Designing a nanobody against stage V sporulation protein S

The starting design is a nanobody (VHH) of 115 residues, modelled lying across a helical face of stage V sporulation protein S from Moorella.

Target sequence: MDVLKVSASTDPSKLSGAISAVVRGSGEVAVTAMGAQAVFNAVRGIAIARGRALVEGSDFDVKFMFRPLRLDGGDRERSAIKFVVKKVDAAAE

Starting design: QVQLQESGGGLVQPGGSLRLSCAASGSTSILEDRGWYRQPPGKQREWVATITKDGTAFYADSVKGRFAISRDNAKNTVYLQMNDLKPEDTAVYYCNADSNMKISWGQGTQVTVSS

Modelled complex:
């Protein structure tokens, strides 16, 4: 599964294009973000990509979870949020 | 109506390089996001890389550090520079383009990485 890393400076519109592209390929993508602004950018990017998917006749199934990250040597307290985005058929039963 | 044509595929040894091109015609405006996908033998099509209208690039994990996507808006062309090629990179490579919420696809070009 491909992973898109999101930062506080990530443009949600550009991120939404990448989410759509990856989902168009394999039907799924992971999005990882650490910190409040990065998480907000990730949510916005997913929401924009979902809007496009609905126009194209599909929807998203989105799960999210905490994921520990090691950004500082020896500091294991940093947490990211991982979003797992999967394409589903909007017309499915 | 946008039409896309890939070129630059071929046979190459492992560790070699190829540069793919994707020329667009049928539009006088700059296209939105451009992308590369590949379909390995007997497998589903998978995403490789995307470049936004302003040049921001995204890559699949399997190709990061080896492939570089670029675009020349004046020529309405997108490129994929493929370095350090591996047998796993063997596939038909397709380009696409986003224009006004519609995706156009090319016909594909074969890339074969074999000793």
């Amino acid at each position: 599964m491909d992973v898109l890393k999101v930062s506080a400076s990530t443009d949600p519109s550009k991120l939404s294009g990448a989410i759509s592209a990856v989902v168009r390929g394999s039907g799924e993508v992971a999005v990882t973000a650490m910190g409040a602004q990065a998480v907000f950018n990730a949510v916005r990017g997913i929401a924009i990509a979902r809007g496009r998917a609905l126009v194209e006749g599909s929807d998203f199934d989105v799960k999210f979870m905490f994921r520990p990250l090691r950004l500082d040597g020896g500091d294991r307290e940093r947490s990211a949020i991982k979003f797992v985005v999967k394409k589903v058929d909007a017309a499915a039963e | 109506q946008v039409q896309l044509q890939e070129s630059g595929g071929g046979l190459v040894q492992p560790g070699g390089s190829l540069r793919l091109s994707c020329a667009a015609s049928g539009s006088t405006s700059i296209l939105e996001d451009r992308g590369w996908y590949r379909q390995p033998p007997g497998k589903q099509r998978e995403w490789v890389a995307t470049i936004t209208k302003d040049g921001t690039a995204f890559y699949a994990d399997s190709v990061k550090g080896r492939f570089a996507i670029s675009r020349d808006n004046a020529k309405n062309t997108v490129y994929l520079q493929m370095n350090d090629l591996k047998p796993e990179d063997t596939a038909v490579y397709y380009c696409n383009a986003d224009s006004n919420m519609k995706i156009s696809w090319g016909q594909g070009t074969q890339v074969t990485v074999s000793s």

Numbering runs sequentially along each chain rather than following an antibody scheme, and substitutions are always the binder's. All structures and binding outcomes here are computed predictions, not measurements.

The binder's framework residues Y37 and W47 cover target A21 and its neighbours, while R45 and W105 meet target R24. In the CDR2 loop, T52 and F58 rest against target K14, with T50 on target A21. In CDR3, D98 and M101 engage target R52, and I103 lies against target R24. Each candidate is compared with the working design, the best so far.

What happens with T52S, D54E and K102R?

Prediction: The candidate binds much more weakly, with no reliable pose. Serine removes a methyl group from T52, which rests on target K14. D54 and K102, which only graze target K14 and R52 respectively, keep their charges but change shape. Which change matters is unclear.

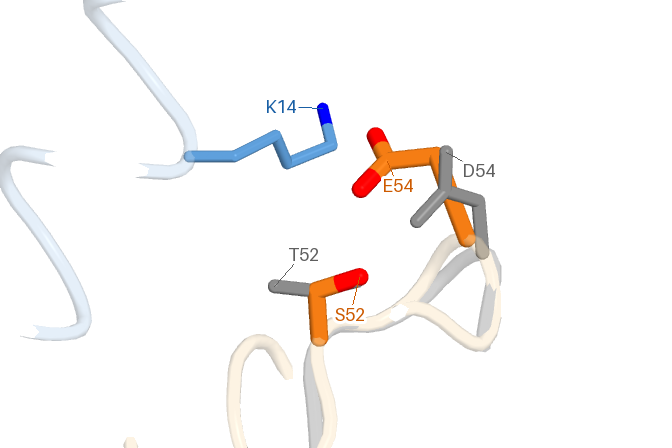
T52S and D54E overlaid on the earlier pose near target K14, with old side chains gray, new ones orange and target residues blue. Only one of the repeated predictions is pictured each time, with dashes for its possible hydrogen bonds; the discussion ignores those that don't recur across predictions.

How do N96D, D98Q and I103E fare?

Prediction: Far weaker binding is expected, and the model cannot place the nanobody confidently. Two new acids near target R24 might seem attractive, but neutral glutamine cannot keep D98's salt bridge to target R52, and glutamate replaces the hydrophobic side chain lying against R24.

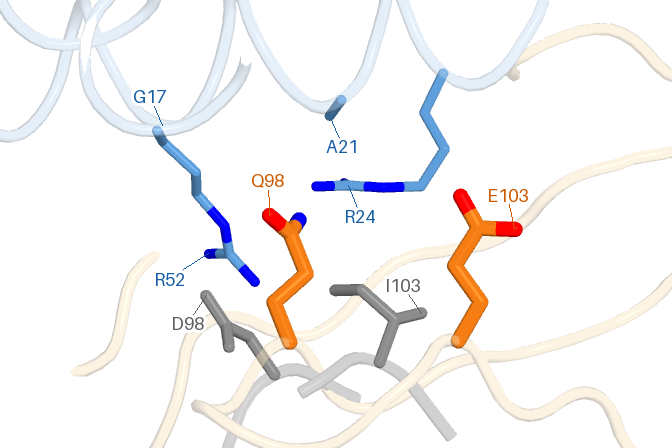
I103E and D98Q overlaid on the earlier pose, with target G17, A21, R24 and R52.

What about M101N with K102R?

Prediction: This pair binds far more weakly, without a dependable pose. M101 packs against target R52 and makes a backbone hydrogen bond to it. Short, polar asparagine may fit poorly there, though arginine at neighbouring position 102 could also be responsible.

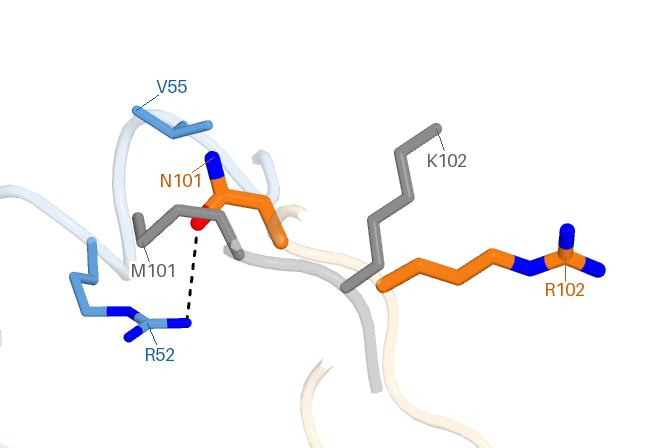
M101N and K102R beside target R52 and V55.

What do T50V, F58I and I103L do?

Prediction: Binding is much weaker, and the placement becomes uncertain. The substitutions look mild, but they reshape contacts with target A21, K14, A18 and R24 at once. Losing F58's flat ring over target K14 and A18 is one plausible cost.

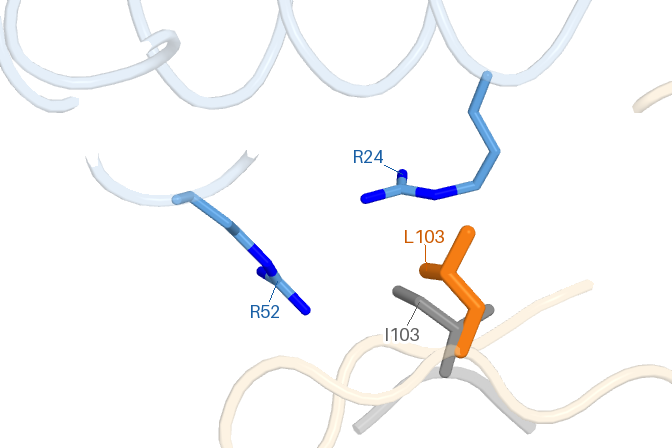
I103L overlaid on the earlier pose, with target R24 and R52.

What follows from T52F and M101R?

Prediction: The candidate binds more tightly and becomes the working design. Binder F52 keeps the contact with target K14 and also reaches G17, whose lack of a side chain may leave room for a ring. R101 keeps the backbone hydrogen bond to target R52 but loses methionine's packing, and binder F58 loses touch with target K14. Neither substitution can be credited alone.

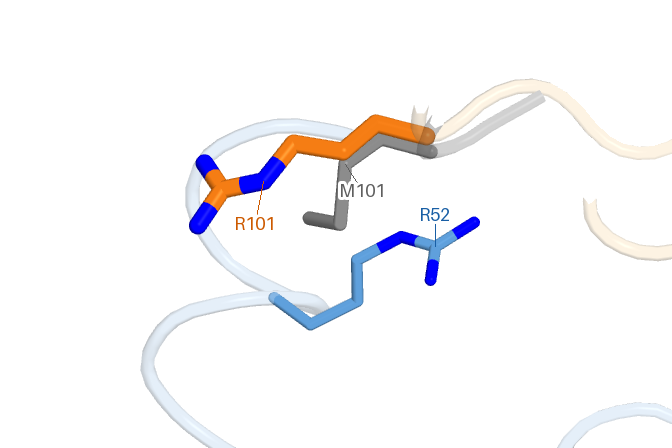
M101R beside target R52.

How does the working design respond to F58L, D98N and R101M?

Prediction: It binds much more weakly, with no trustworthy pose. Methionine returns to position 101, where it was tolerated before. That points suspicion toward losing the ring on target A18 or the charge that pairs with target R52.

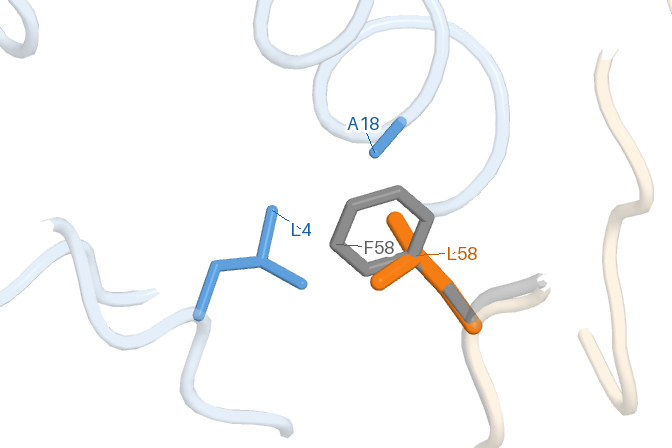
F58L overlaid on the earlier pose, with target L4 and A18.

What is the effect of T56V, R101H and I103A?

Prediction: Binding weakens sharply, and no convincing arrangement emerges. T56, now resting on target K14, loses its hydroxyl, and histidine alters a residue whose backbone bonds to target R52. Alanine removes most of the side chain against target R24, perhaps leaving a gap.

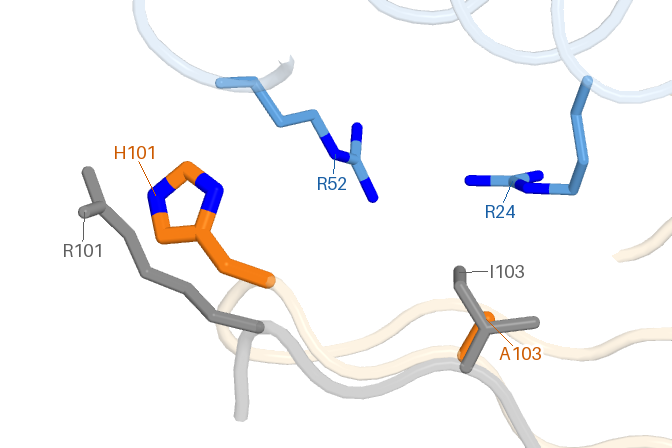
R101H and I103A with target R24 and R52.

What about N96S and I103R?

Prediction: The candidate is expected to bind far more weakly. S96 loses asparagine's faint contact with target R24. R103 still packs against R24, but brings a positive charge close to both that arginine and target R52, making repulsion a likely explanation.

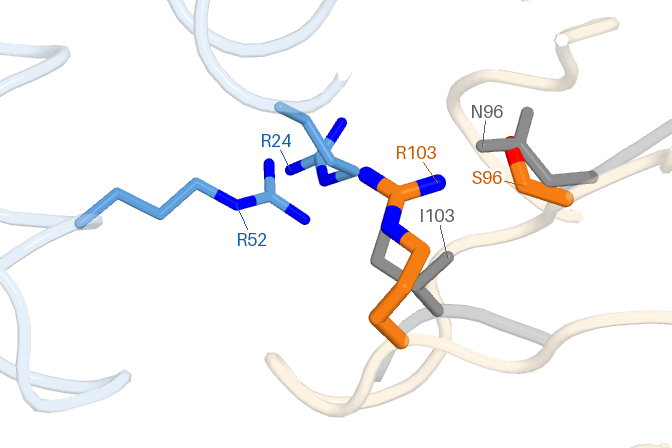
I103R and N96S with target R24 and R52.

How do D54E and F58G fare?

Prediction: Binding is far weaker, with the pose unresolved. D54 forms a salt bridge with target K14 in the working design, and longer glutamate may misplace that charge. Glycine strips away the ring covering target A18 and makes the backbone more flexible.

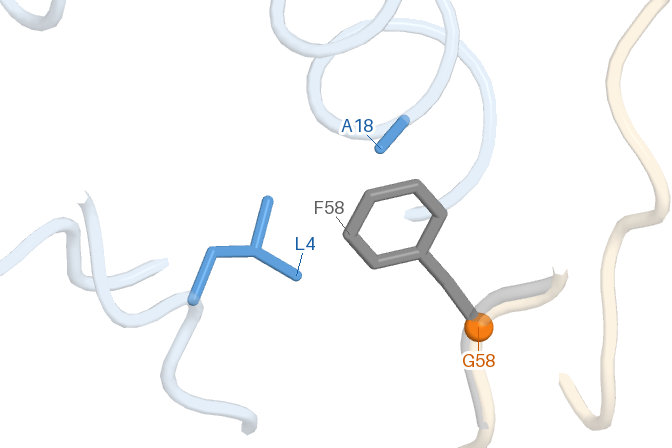
F58G overlaid on the earlier pose, with target L4 and A18.

What happens with T50Q, T56K and D98Q?

Prediction: The nanobody binds much more weakly, in a different pose. Q50 and K56 now rest on target I48 and R44, replacing contacts with A21 and K14. Q98 merely brushes target R50, G51 and L54. Losing the salt bridge to target R52 and adding a positive charge by target K14 may both disfavor the original placement.

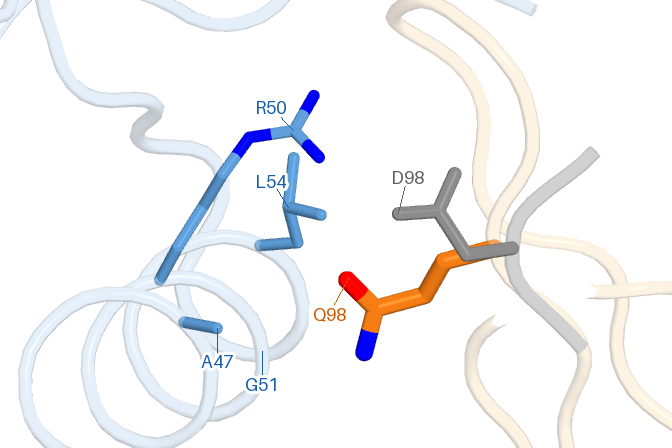
D98Q with the old binder overlaid on the new pose, beside target A47, R50, G51 and L54.

What do F52Y and D54G do?

Prediction: Much weaker binding results, with no credible pose. Tyrosine adds a hydroxyl to the ring lying on target K14 and G17, while glycine removes the acid paired with K14. Crowding, the lost salt bridge or both could be responsible.

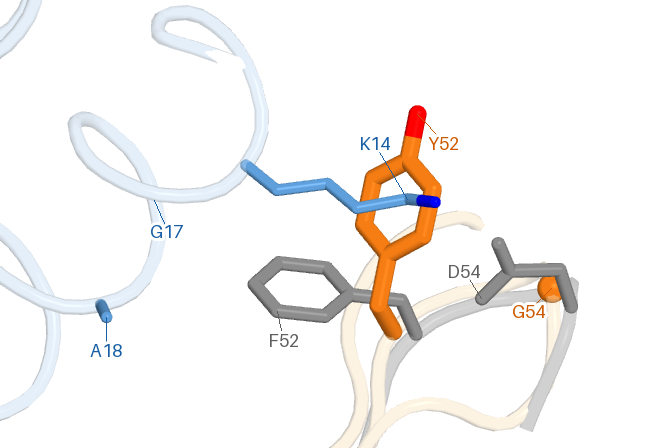
F52Y and D54G overlaid on the earlier pose, with target K14, G17 and A18.

What follows from T50S, F52I and T56N?

Prediction: This candidate binds far more weakly and cannot be placed reliably. Serine offers less surface to target A21, isoleucine replaces the ring over target K14 and G17, and asparagine brings a more polar group against K14. Together they probably erode CDR2's packing.

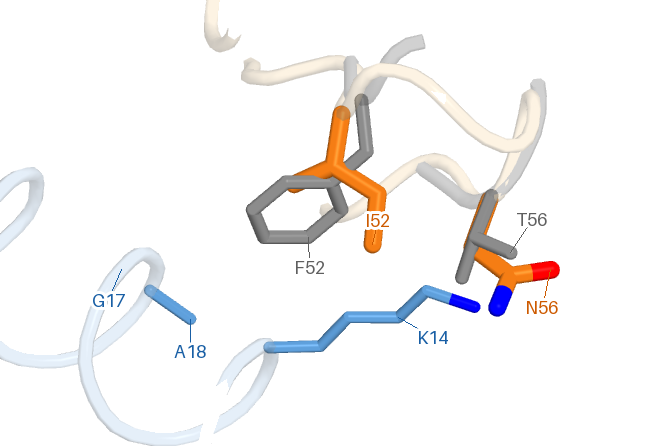
F52I and T56N overlaid on the earlier pose, with target K14, G17 and A18.

What is the effect of E32R, T50I and S99L?

Prediction: Binding is tighter, and all three join the working design. I50 covers target A18 as well as A21, a sensible hydrophobic match for two alanine methyl groups. Binder F58 regains target K14, and N100 gains a backbone hydrogen bond to target R52. Positions 32 and 99 make no lasting target contact before or after, though they could contribute indirectly.

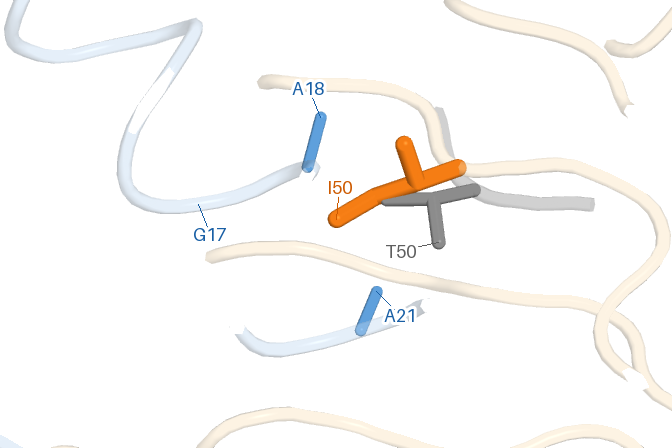
T50I with target G17, A18 and A21.

How do F52L, F58T and K102F fare?

Prediction: The nanobody binds much more weakly, and its position is uncertain. Both rings against target K14 disappear, probably thinning the cover over G17 and A18 too. The new ring at position 102, where lysine only skims target R52, does not appear to compensate.

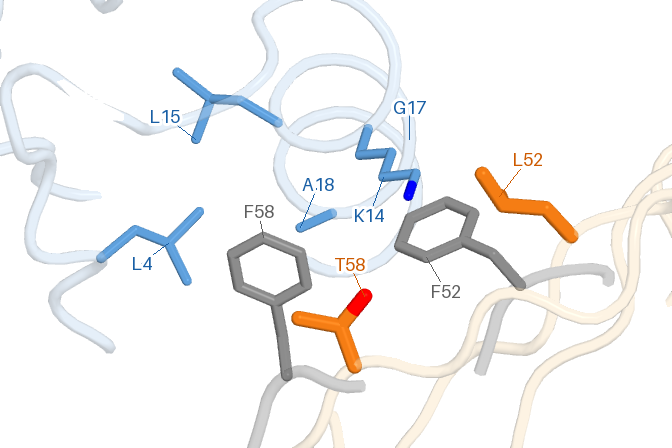
F52L and F58T with target L4, K14, L15, G17 and A18.

What about N96T, D98G and I103R?

Prediction: Far weaker binding is expected, without a settled pose. Position 96 has little contact to lose, but glycine removes the salt bridge to target R52 while arginine adds positive charge by target R24. Both plausibly work against this basic patch.

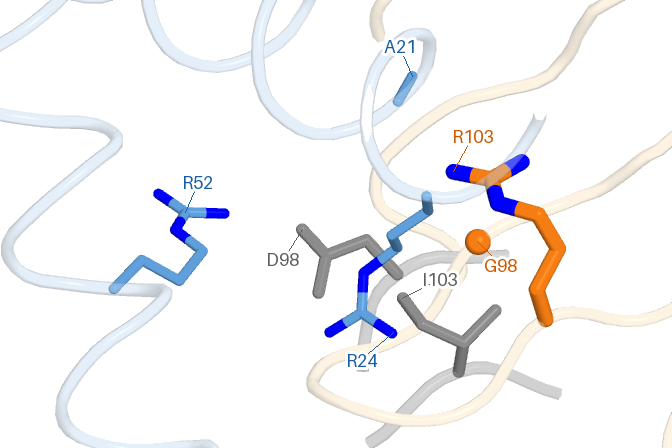
I103R and D98G with target A21, R24 and R52.

What happens with D54A, F58L and R101I?

Prediction: Binding weakens greatly, and the model finds no dependable placement. R101 now hardly reaches target R52, so the likelier costs are D54's salt bridge to target K14 and F58's ring over K14 and A18.

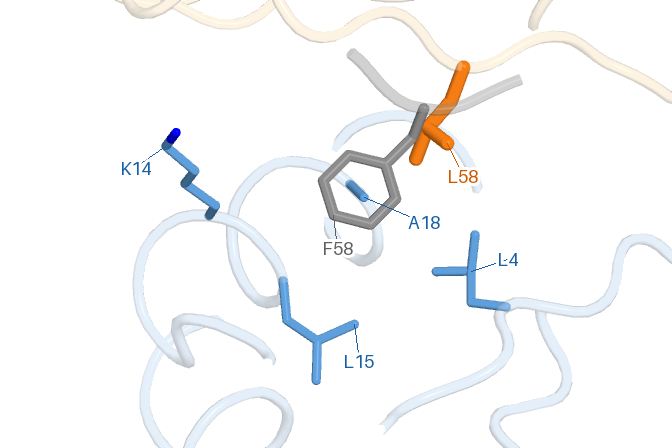
F58L with target L4, K14, L15 and A18.

What do D33F, N100R and K102G do?

Prediction: The candidate binds more tightly and is carried forward as the working design. In CDR1, F33 lies against target G17, which aspartate only grazed. R100 gives up asparagine's backbone hydrogen bond to target R52, but G102 and L99 each gain one, perhaps because glycine lets the loop adjust. Binder D98 adds a salt bridge to target R24, and Y37 regains packing on target A21. Binder F52 and W105 lose their packing on target G17 and R24 respectively. The gain belongs to the combination.

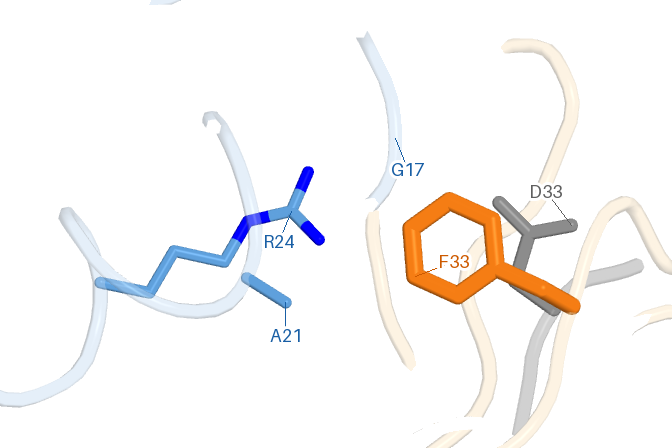
D33F with target G17, A21 and R24.

What follows from F52E, T56Y and R100Q?

Prediction: Binding is much weaker, with no reliable pose. Glutamate might pair with target K14, but it replaces a ring packed against that lysine, and bulky tyrosine may crowd the same spot. R100 has only a marginal contact with target R52 to lose.

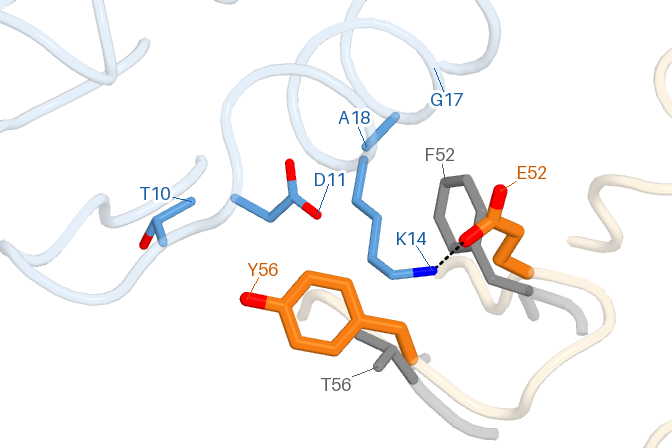
F52E and T56Y overlaid on the earlier pose, with target T10, D11, K14, G17 and A18.

Which design comes out best?

Prediction: The design carrying E32R, D33F, T50I, T52F, S99L, N100R, M101R and K102G binds far more tightly than the start, with a confidently modelled interface.

Final design: QVQLQESGGGLVQPGGSLRLSCAASGSTSILRFRGWYRQPPGKQREWVAIIFKDGTAFYADSVKGRFAISRDNAKNTVYLQMNDLKPEDTAVYYCNADLRRGISWGQGTQVTVSS

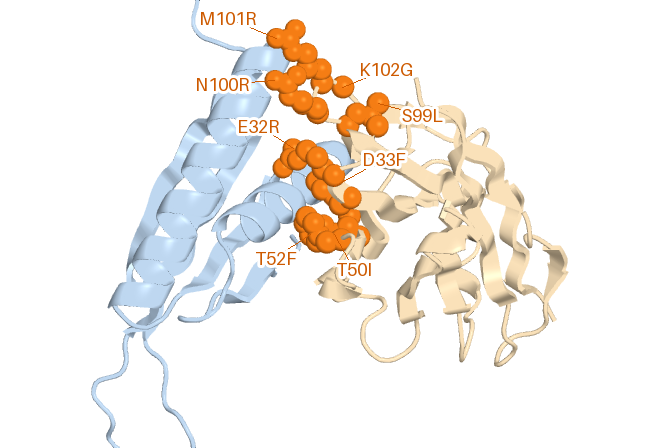
The final complex, with the target pale blue, the binder pale orange and side chains that differ from the start shown as orange spheres.

What does this target want from a binder?

The predictions favor hydrophobic cover over the small helical residues of the target: binder F33 on G17, I50 on A18 and A21, and F58 on A18. Framework Y37 and W47 extend that cover around target A21, with Y37 also hydrogen bonding to its backbone. Target K14 suits packing from binder F52, T56 and F58, plus a salt bridge from D54. Target R24 and R52 suit an acid at binder position 98, isoleucine at 103 against R24, and a CDR3 backbone able to hydrogen bond to R52, here through L99 and G102.

The predictions discourage removing the acids at binder positions 54 and 98, replacing the phenylalanines at 52 and 58, or putting a charge at 103. Positive charge is not excluded everywhere, since the final design has R32 near target R52 and arginines at 100 and 101. Because substitutions always come in groups, these preferences are inferences from combinations.